# Interface changes in a minibinder against a phage protein

The target is a phage protein from Enterobacterales.

Target sequence: MTTEPTIIPPANFTDADVVDWMKEKLSSIKVLGELNAKREELVDKLAKLDTEIAEYANKSAIQTQRK

Starting binder sequence: MSREKKVDLVTEAALKIFDLFESGKASKDEIENNLIEFGSNLESLIKDSDENDEIAEFLIVLSKVLLKAFKLGSLKKKNYSEFKYFHQ

In silico complex, binder last:
Amino acid sequence: MTTEPTIIPPANFTDADVVDWMKEKLSSIKVLGELNAKREELVDKLAKLDTEIAEYANKSAIQTQRK
Amino acid sequence: MSREKKVDLVTEAALKIFDLFESGKASKDEIENNLIEFGSNLESLIKDSDENDEIAEFLIVLSKVLLKAFKLGSLKKKNYSEFKYFHQ
Repeated sequence: MTTEPTIIPPANFTDADVVDWMKEKLSSIKVLGELNAKREELVDKLAKLDTEIAEYANKSAIQTQRK
Repeated sequence: MSREKKVDLVTEAALKIFDLFESGKASKDEIENNLIEFGSNLESLIKDSDENDEIAEFLIVLSKVLLKAFKLGSLKKKNYSEFKYFHQ
């Protein structure tokens, strides 16, 4: 069974407060999107760094032995 | 299109509509055009959303608030308790 969505604003808000509150939530949703995009950029950069580390771990490998 | 991009488009359209109302100088046609864009982007977003997607749920309620404000000509005049979001 499906109902229409509702939200509950903070108690004792006037009608003007509800509008301001919704606008503030929109702004927060926008910032969240920007932060998630930045996070994905950093994850990508980390993956590229991990690749470089693996490459130079390989290049720096030195075989040693003791008798 | 990713869900995150759809949310961005809906959010930007909604913020523009708030700005247009607050300016007091936007034409009814300009506000209506932005409402159509908002509605189109929202329909695309909710096509694959469910009741647990609280951002989509919030945007659906917001669409009803903005449409009512458009029909009344103002954001600042009405009992938002009558917009079916069940204030207690």

All structures and outcomes here are computed rather than measured, with each effect judged by comparing predicted interfaces.

## 1. E12W/E22L

In the binder's first helix, E12 forms a salt bridge with target K30, as E22 does with target K23. The E12W/E22L mutant is predicted to bind worse, so the starting sequence remains the working design. The model cannot place the mutant reliably. Losing both charge pairs is a plausible cause, though their effects cannot be separated.

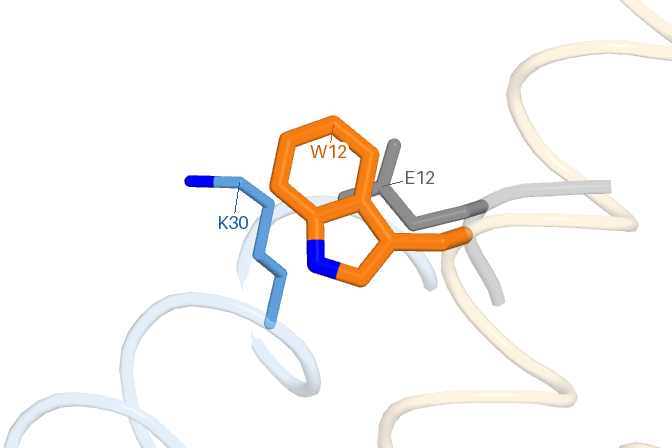
E12W beside target K30, with the old side chain gray, the new one orange and the target residue blue. Throughout, dashed lines are the polar contacts of just the one model drawn; the description keeps to bonds found in a majority of the models.

## 2. E57D/V61L

In the binder's third helix, E57 touches target P5, while V61 lies against target loop residues P5, T6 and I7. Our model estimates that E57D/V61L leaves binding about the same, and it is not kept. Both replacements preserve these contacts, suggesting that the loop tolerates modest differences in size.

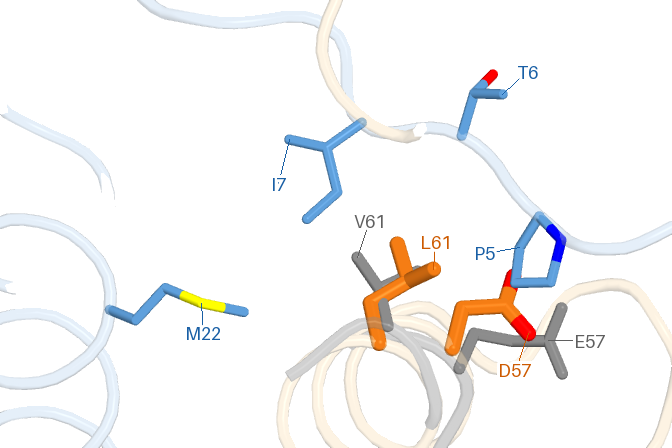
V61L and E57D with target P5, T6, I7 and M22.

## 3. E12D/F58V

Binder E12 pairs with target K30, and binder F58 nestles among target I7, M22, K25, L26 and I29. In this model, E12D/F58V appears to leave the binder far worse at binding, and it is dropped. No dependable arrangement emerges. Valine probably cannot fill the ring's space, and the shorter aspartate may also reach the lysine less easily.

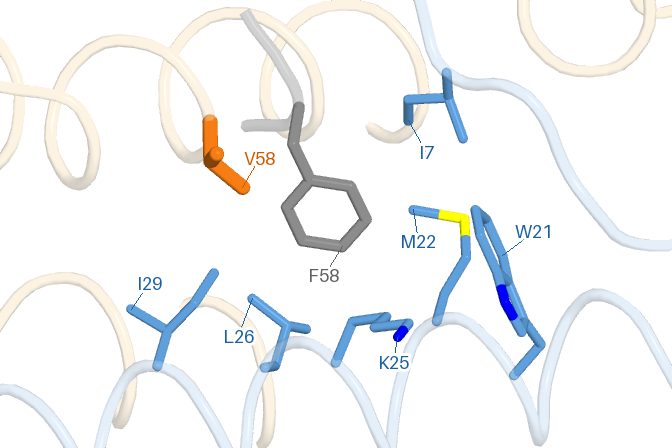
F58V with target I7, W21, M22, K25, L26 and I29.

## 4. E12S/F58Y

This mutant removes the charge facing target K30 and adds a hydroxyl to the ring beside target M22 and L26. As I read the prediction, E12S/F58Y is a loss for binding, so the working design stands. The new contacts are uncertain. Burying a hydroxyl among nonpolar groups may be costly, but so may losing the salt bridge.

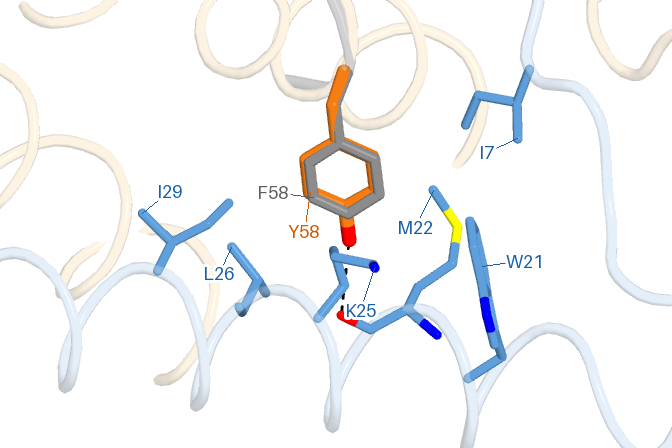
F58Y with target I7, W21, M22, K25, L26 and I29.

## 5. G39K/Y85F

G39, in the binder's second helix, has no lasting target contact, while its loop residue Y85 touches target T6. The G39K/Y85F mutant is predicted to bind about as well and is not adopted. Neither new residue contacts the target consistently, so the tyrosine hydroxyl seems dispensable.

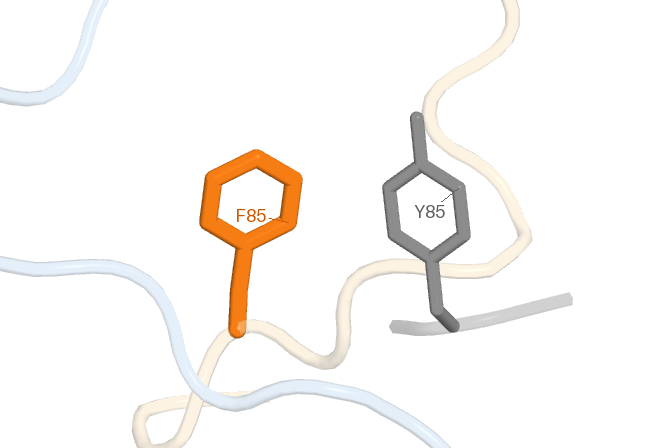
Y85F, with the old binder superimposed on the new pose.

## 6. V61P/Y85Q

Binder V61 rests on target P5, T6 and I7, and binder Y85 also meets T6. Our model estimates that V61P/Y85Q diminishes binding, and it is set aside. The complex is too uncertain to interpret. Proline lacks the backbone hydrogen that helices use for bonding and may distort the third helix, although losing the aromatic ring could contribute.

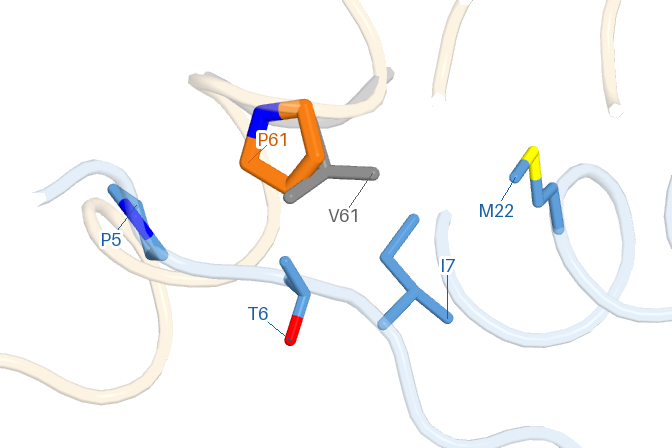
V61P with target P5, T6, I7 and M22.

## 7. F18Q/K84S

Binder F18 lies against V19, K23 and L26 on the target helix, whereas binder K84 only grazes target E4 and T6. In this model, F18Q/K84S appears to weaken binding, so neither change stays. No trustworthy placement results. The likelier cause is polar glutamine replacing a ring that covers a largely hydrophobic patch.

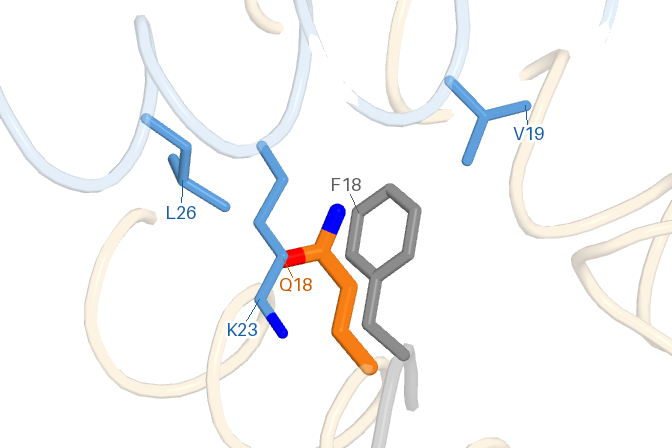
F18Q with target V19, K23 and L26.

## 8. F58R/L59K

Binder F58 sits between target I7 and the target helix, and its neighbour L59 just brushes target L26. I read F58R/L59K as a predicted loss for binding, and it is discarded. The model settles on no clear complex. Positive charges are probably unwelcome on this nonpolar surface, especially near target K25.

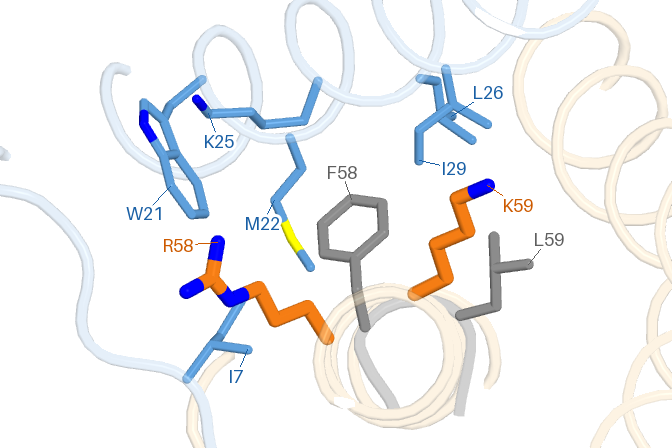
F58R/L59K overlaid on the earlier pose, with target I7, W21, M22, K25, L26 and I29.

## 9. A14V/Y85T

The small binder residue A14 touches target L26, and binder Y85 touches target T6. The A14V/Y85T mutant is predicted to bind far worse and is not kept. Its contacts cannot be assigned reliably. Branched valine may crowd a space suited to a methyl group, though the threonine could share responsibility.

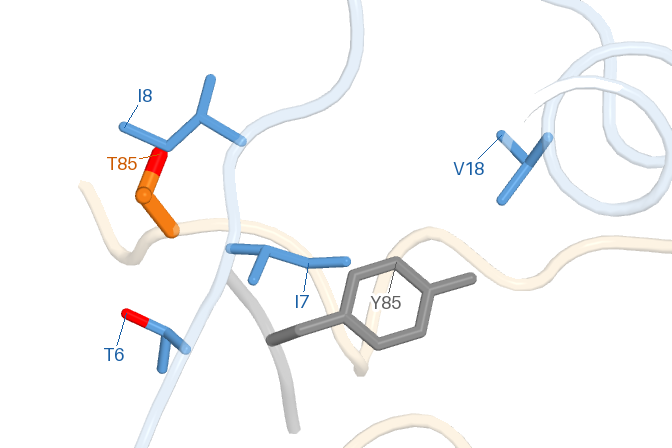
Y85T overlaid on the earlier pose, with target T6, I7, I8 and V18.

## 10. E22I/I60E

Binder E22 pairs with target K23, while binder I60 leans on target P5. Our model estimates that E22I/I60E reduces binding, so the start is still the working design. With no reliable structure, we can only infer that removing a salt bridge, putting a charge against proline, or both are unfavorable.

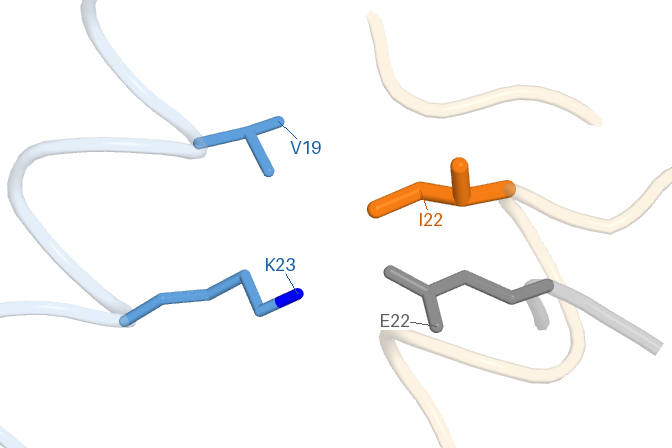
E22I with target V19 and K23.

## 11. E4S/D8I

Binder E4 and D8 sit early in the first helix, and neither has a steady target contact. In this model, E4S/D8I appears to leave the binder better at binding, and it becomes the working design.

The binder shifts on the target. Its S4 meets target N36 and A37 and hydrogen-bonds to target E40, while its I8 lies against target G33 and E34. Binder V7 and T11 also gain contact with target I29. Removing acidic residues probably eases repulsion from this acidic stretch, and isoleucine can cover the surface that glycine leaves open. Neither change can be credited alone.

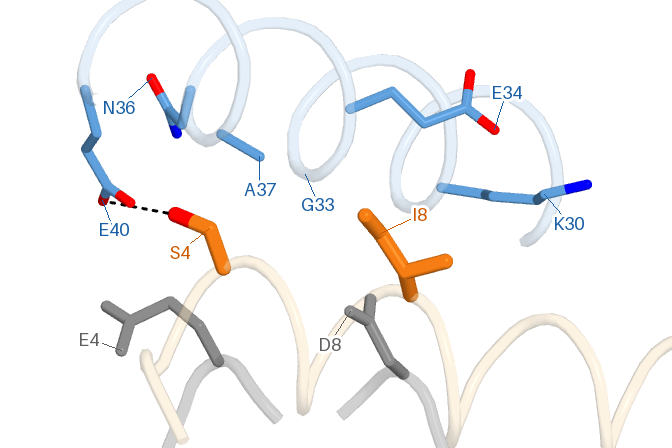
E4S and D8I with target K30, G33, E34, N36, A37 and E40.

## 12. F83L/K84F

In the new working design, loop residue F83 has no persistent partner, and K84 touches target I7 and I8. As I read the prediction, F83L/K84F is a non-event for binding, and it is not retained. Binder L83 makes a backbone hydrogen bond with target I7, and F84 reaches target I7, P9, F13, V18, W21 and M22. Losses elsewhere, including the salt bridge from binder D19 to target K23, may offset this packing.

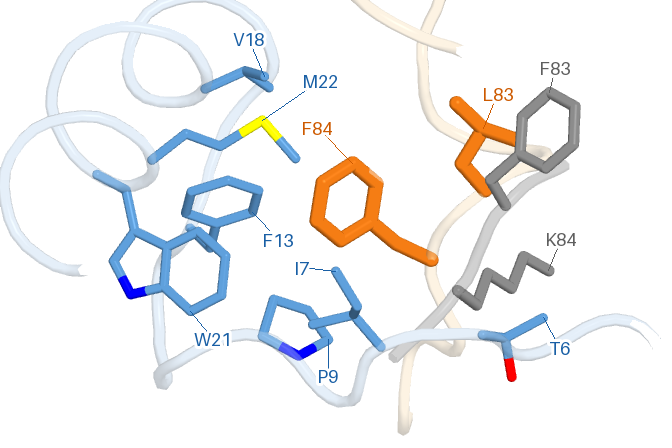
K84F and F83L with target T6, I7, P9, F13, V18, W21 and M22.

## 13. L62I/S81A

Binder L62 contacts target M22 and L26, while binder S81 has no regular partner. Predicted binding for L62I/S81A is about the same, so the working design stands. Isoleucine keeps the same contacts, and alanine only skims target D15. Position 62 apparently accepts a similar hydrophobic shape.

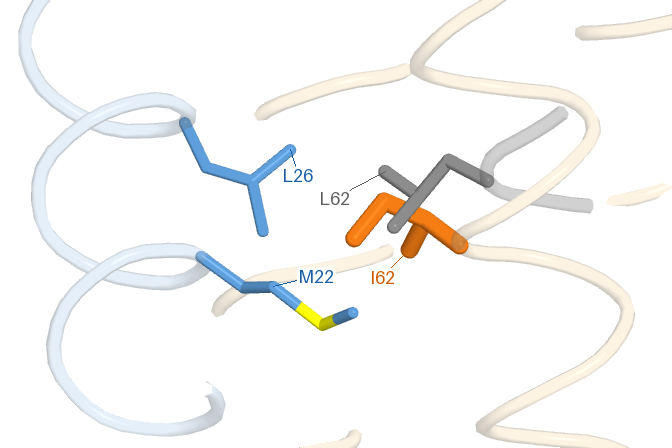
L62I with target M22 and L26.

## 14. K77L/K84I

Binder loop residue K77 hydrogen-bonds to the backbone of target F13, makes a backbone hydrogen bond with target D15, and touches target V18. Binder K84 meets target I7 and I8. Our model estimates that K77L/K84I leaves binding essentially unchanged, and it is not kept. Leucine merely brushes target D15, while isoleucine contacts target I7 and P9. The lost hydrogen bonds may be worth little because water competes for them.

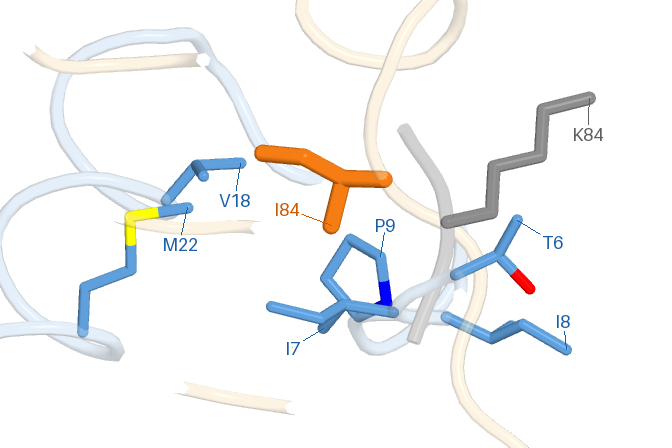
K84I with target T6, I7, I8, P9, V18 and M22.

## 15. V61L/K77F

Binder V61 has no steady contact in the working design, while K77 engages target F13, D15 and V18. In this model, V61L/K77F appears to leave binding no better or worse, and it is passed over. Leucine finds no stable partner and phenylalanine only grazes target D15, again suggesting that the lysine is dispensable.

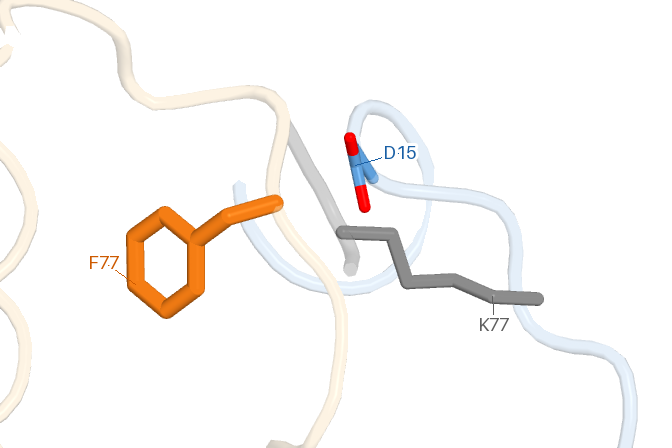
K77F near target D15, with the old binder superimposed on the new pose.

## 16. A14K/K76H

Binder A14 sits against target L26, and binder K76 lightly touches target D15. I read A14K/K76H as a large predicted loss for binding, and it is dropped. The model finds no convincing placement. Both mutants that enlarge A14 fare very poorly, which suggests a tight space, although each carries a second change.

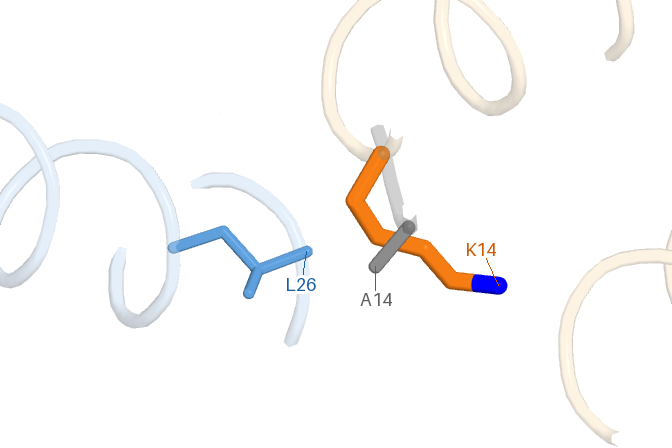
A14K with target L26.

## 17. E22D/F58L

Binder E22 pairs with target K23 but also lies near the like-charged target D20. Binder F58 contacts target W21, K25, L26 and I29. The E22D/F58L mutant is predicted to bind worse and is not adopted. Aspartate preserves the salt bridge, whereas leucine touches only target I7. Losing the ring's contact with the target helix is therefore the likelier cause.

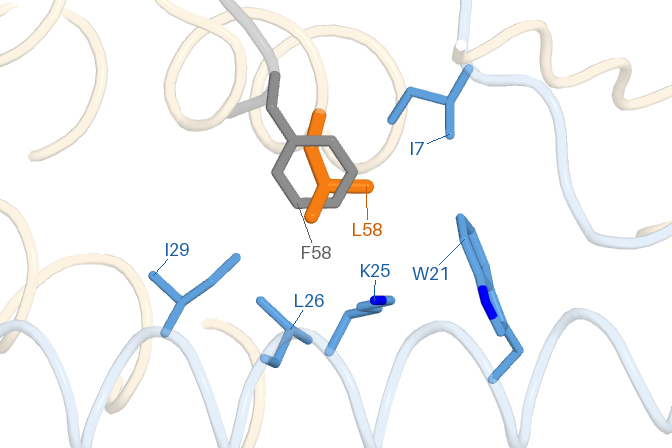
F58L with target I7, W21, K25, L26 and I29.

## 18. E57N/K78V

Binder E57 has no consistent contact in the working design, and its loop residue K78 just reaches target D15. Our model estimates that E57N/K78V boosts binding, and both changes are carried forward.

Asparagine rests on target P5, while valine still only grazes target D15. Binder F58, I60 and V61 regain contact with target M22, P5 and T6, respectively. A neutral residue at 57 may let the target loop settle against the third helix. However, some of these contacts also return in mutants with no predicted gain, so they are an incomplete explanation, and K78V may contribute.

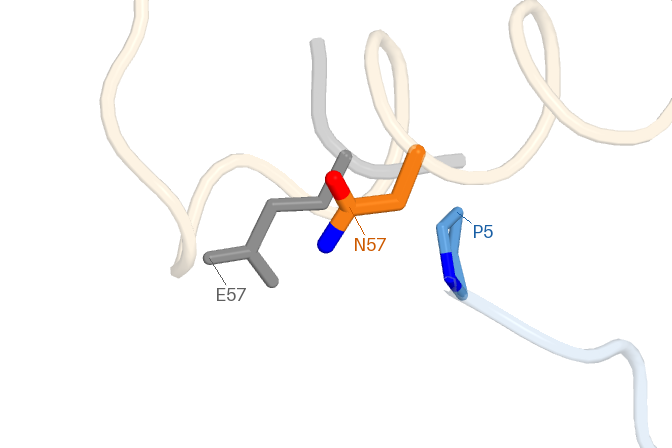
E57N with target P5.

## The final design

The best design overall carries E4S/D8I/E57N/K78V. It is predicted to bind far better than the start, and its interface is modelled with confidence.

Final sequence: MSRSKKVILVTEAALKIFDLFESGKASKDEIENNLIEFGSNLESLIKDSDENDEIANFLIVLSKVLLKAFKLGSLKKVNYSEFKYFHQ

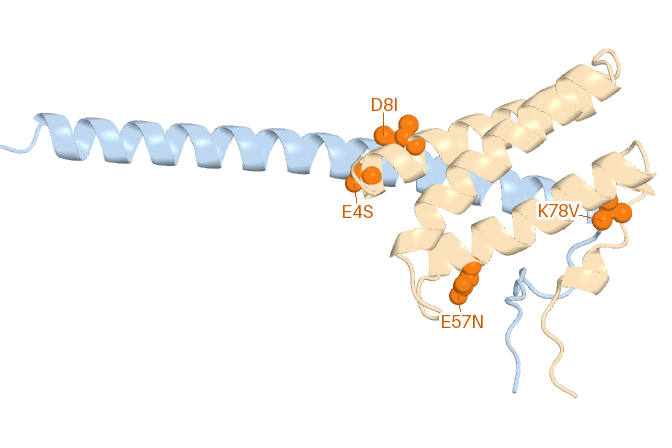
The final complex, with the target pale blue, the binder pale orange and side chains that differ from the start as orange spheres.

## What this target wants from a binder

The predictions favor a hydrophobic face against target V19, M22, L26 and I29. On the binder, that means phenylalanine at 18 and 58, a small alanine at 14, and leucine or isoleucine at 62. Around this core, they favor keeping acidic residues at 12 and 22, facing target K30 and K23.

At the edges, the favored binder pairs a small polar residue at 4 with a hydrophobic one at 8, along target G33 to E40. It meets the target loop around P5 with neutral N57 and nonpolar residues at 60 and 61. Binder loop positions 77, 83 and 84 appear more forgiving, and extra contacts there need not improve predicted binding.

The predictions argue against enlarging binder A14, replacing F18 or F58, putting proline in the third helix, or adding charge to the hydrophobic face. Because every mutant combines two changes, these preferences for single positions remain inferences.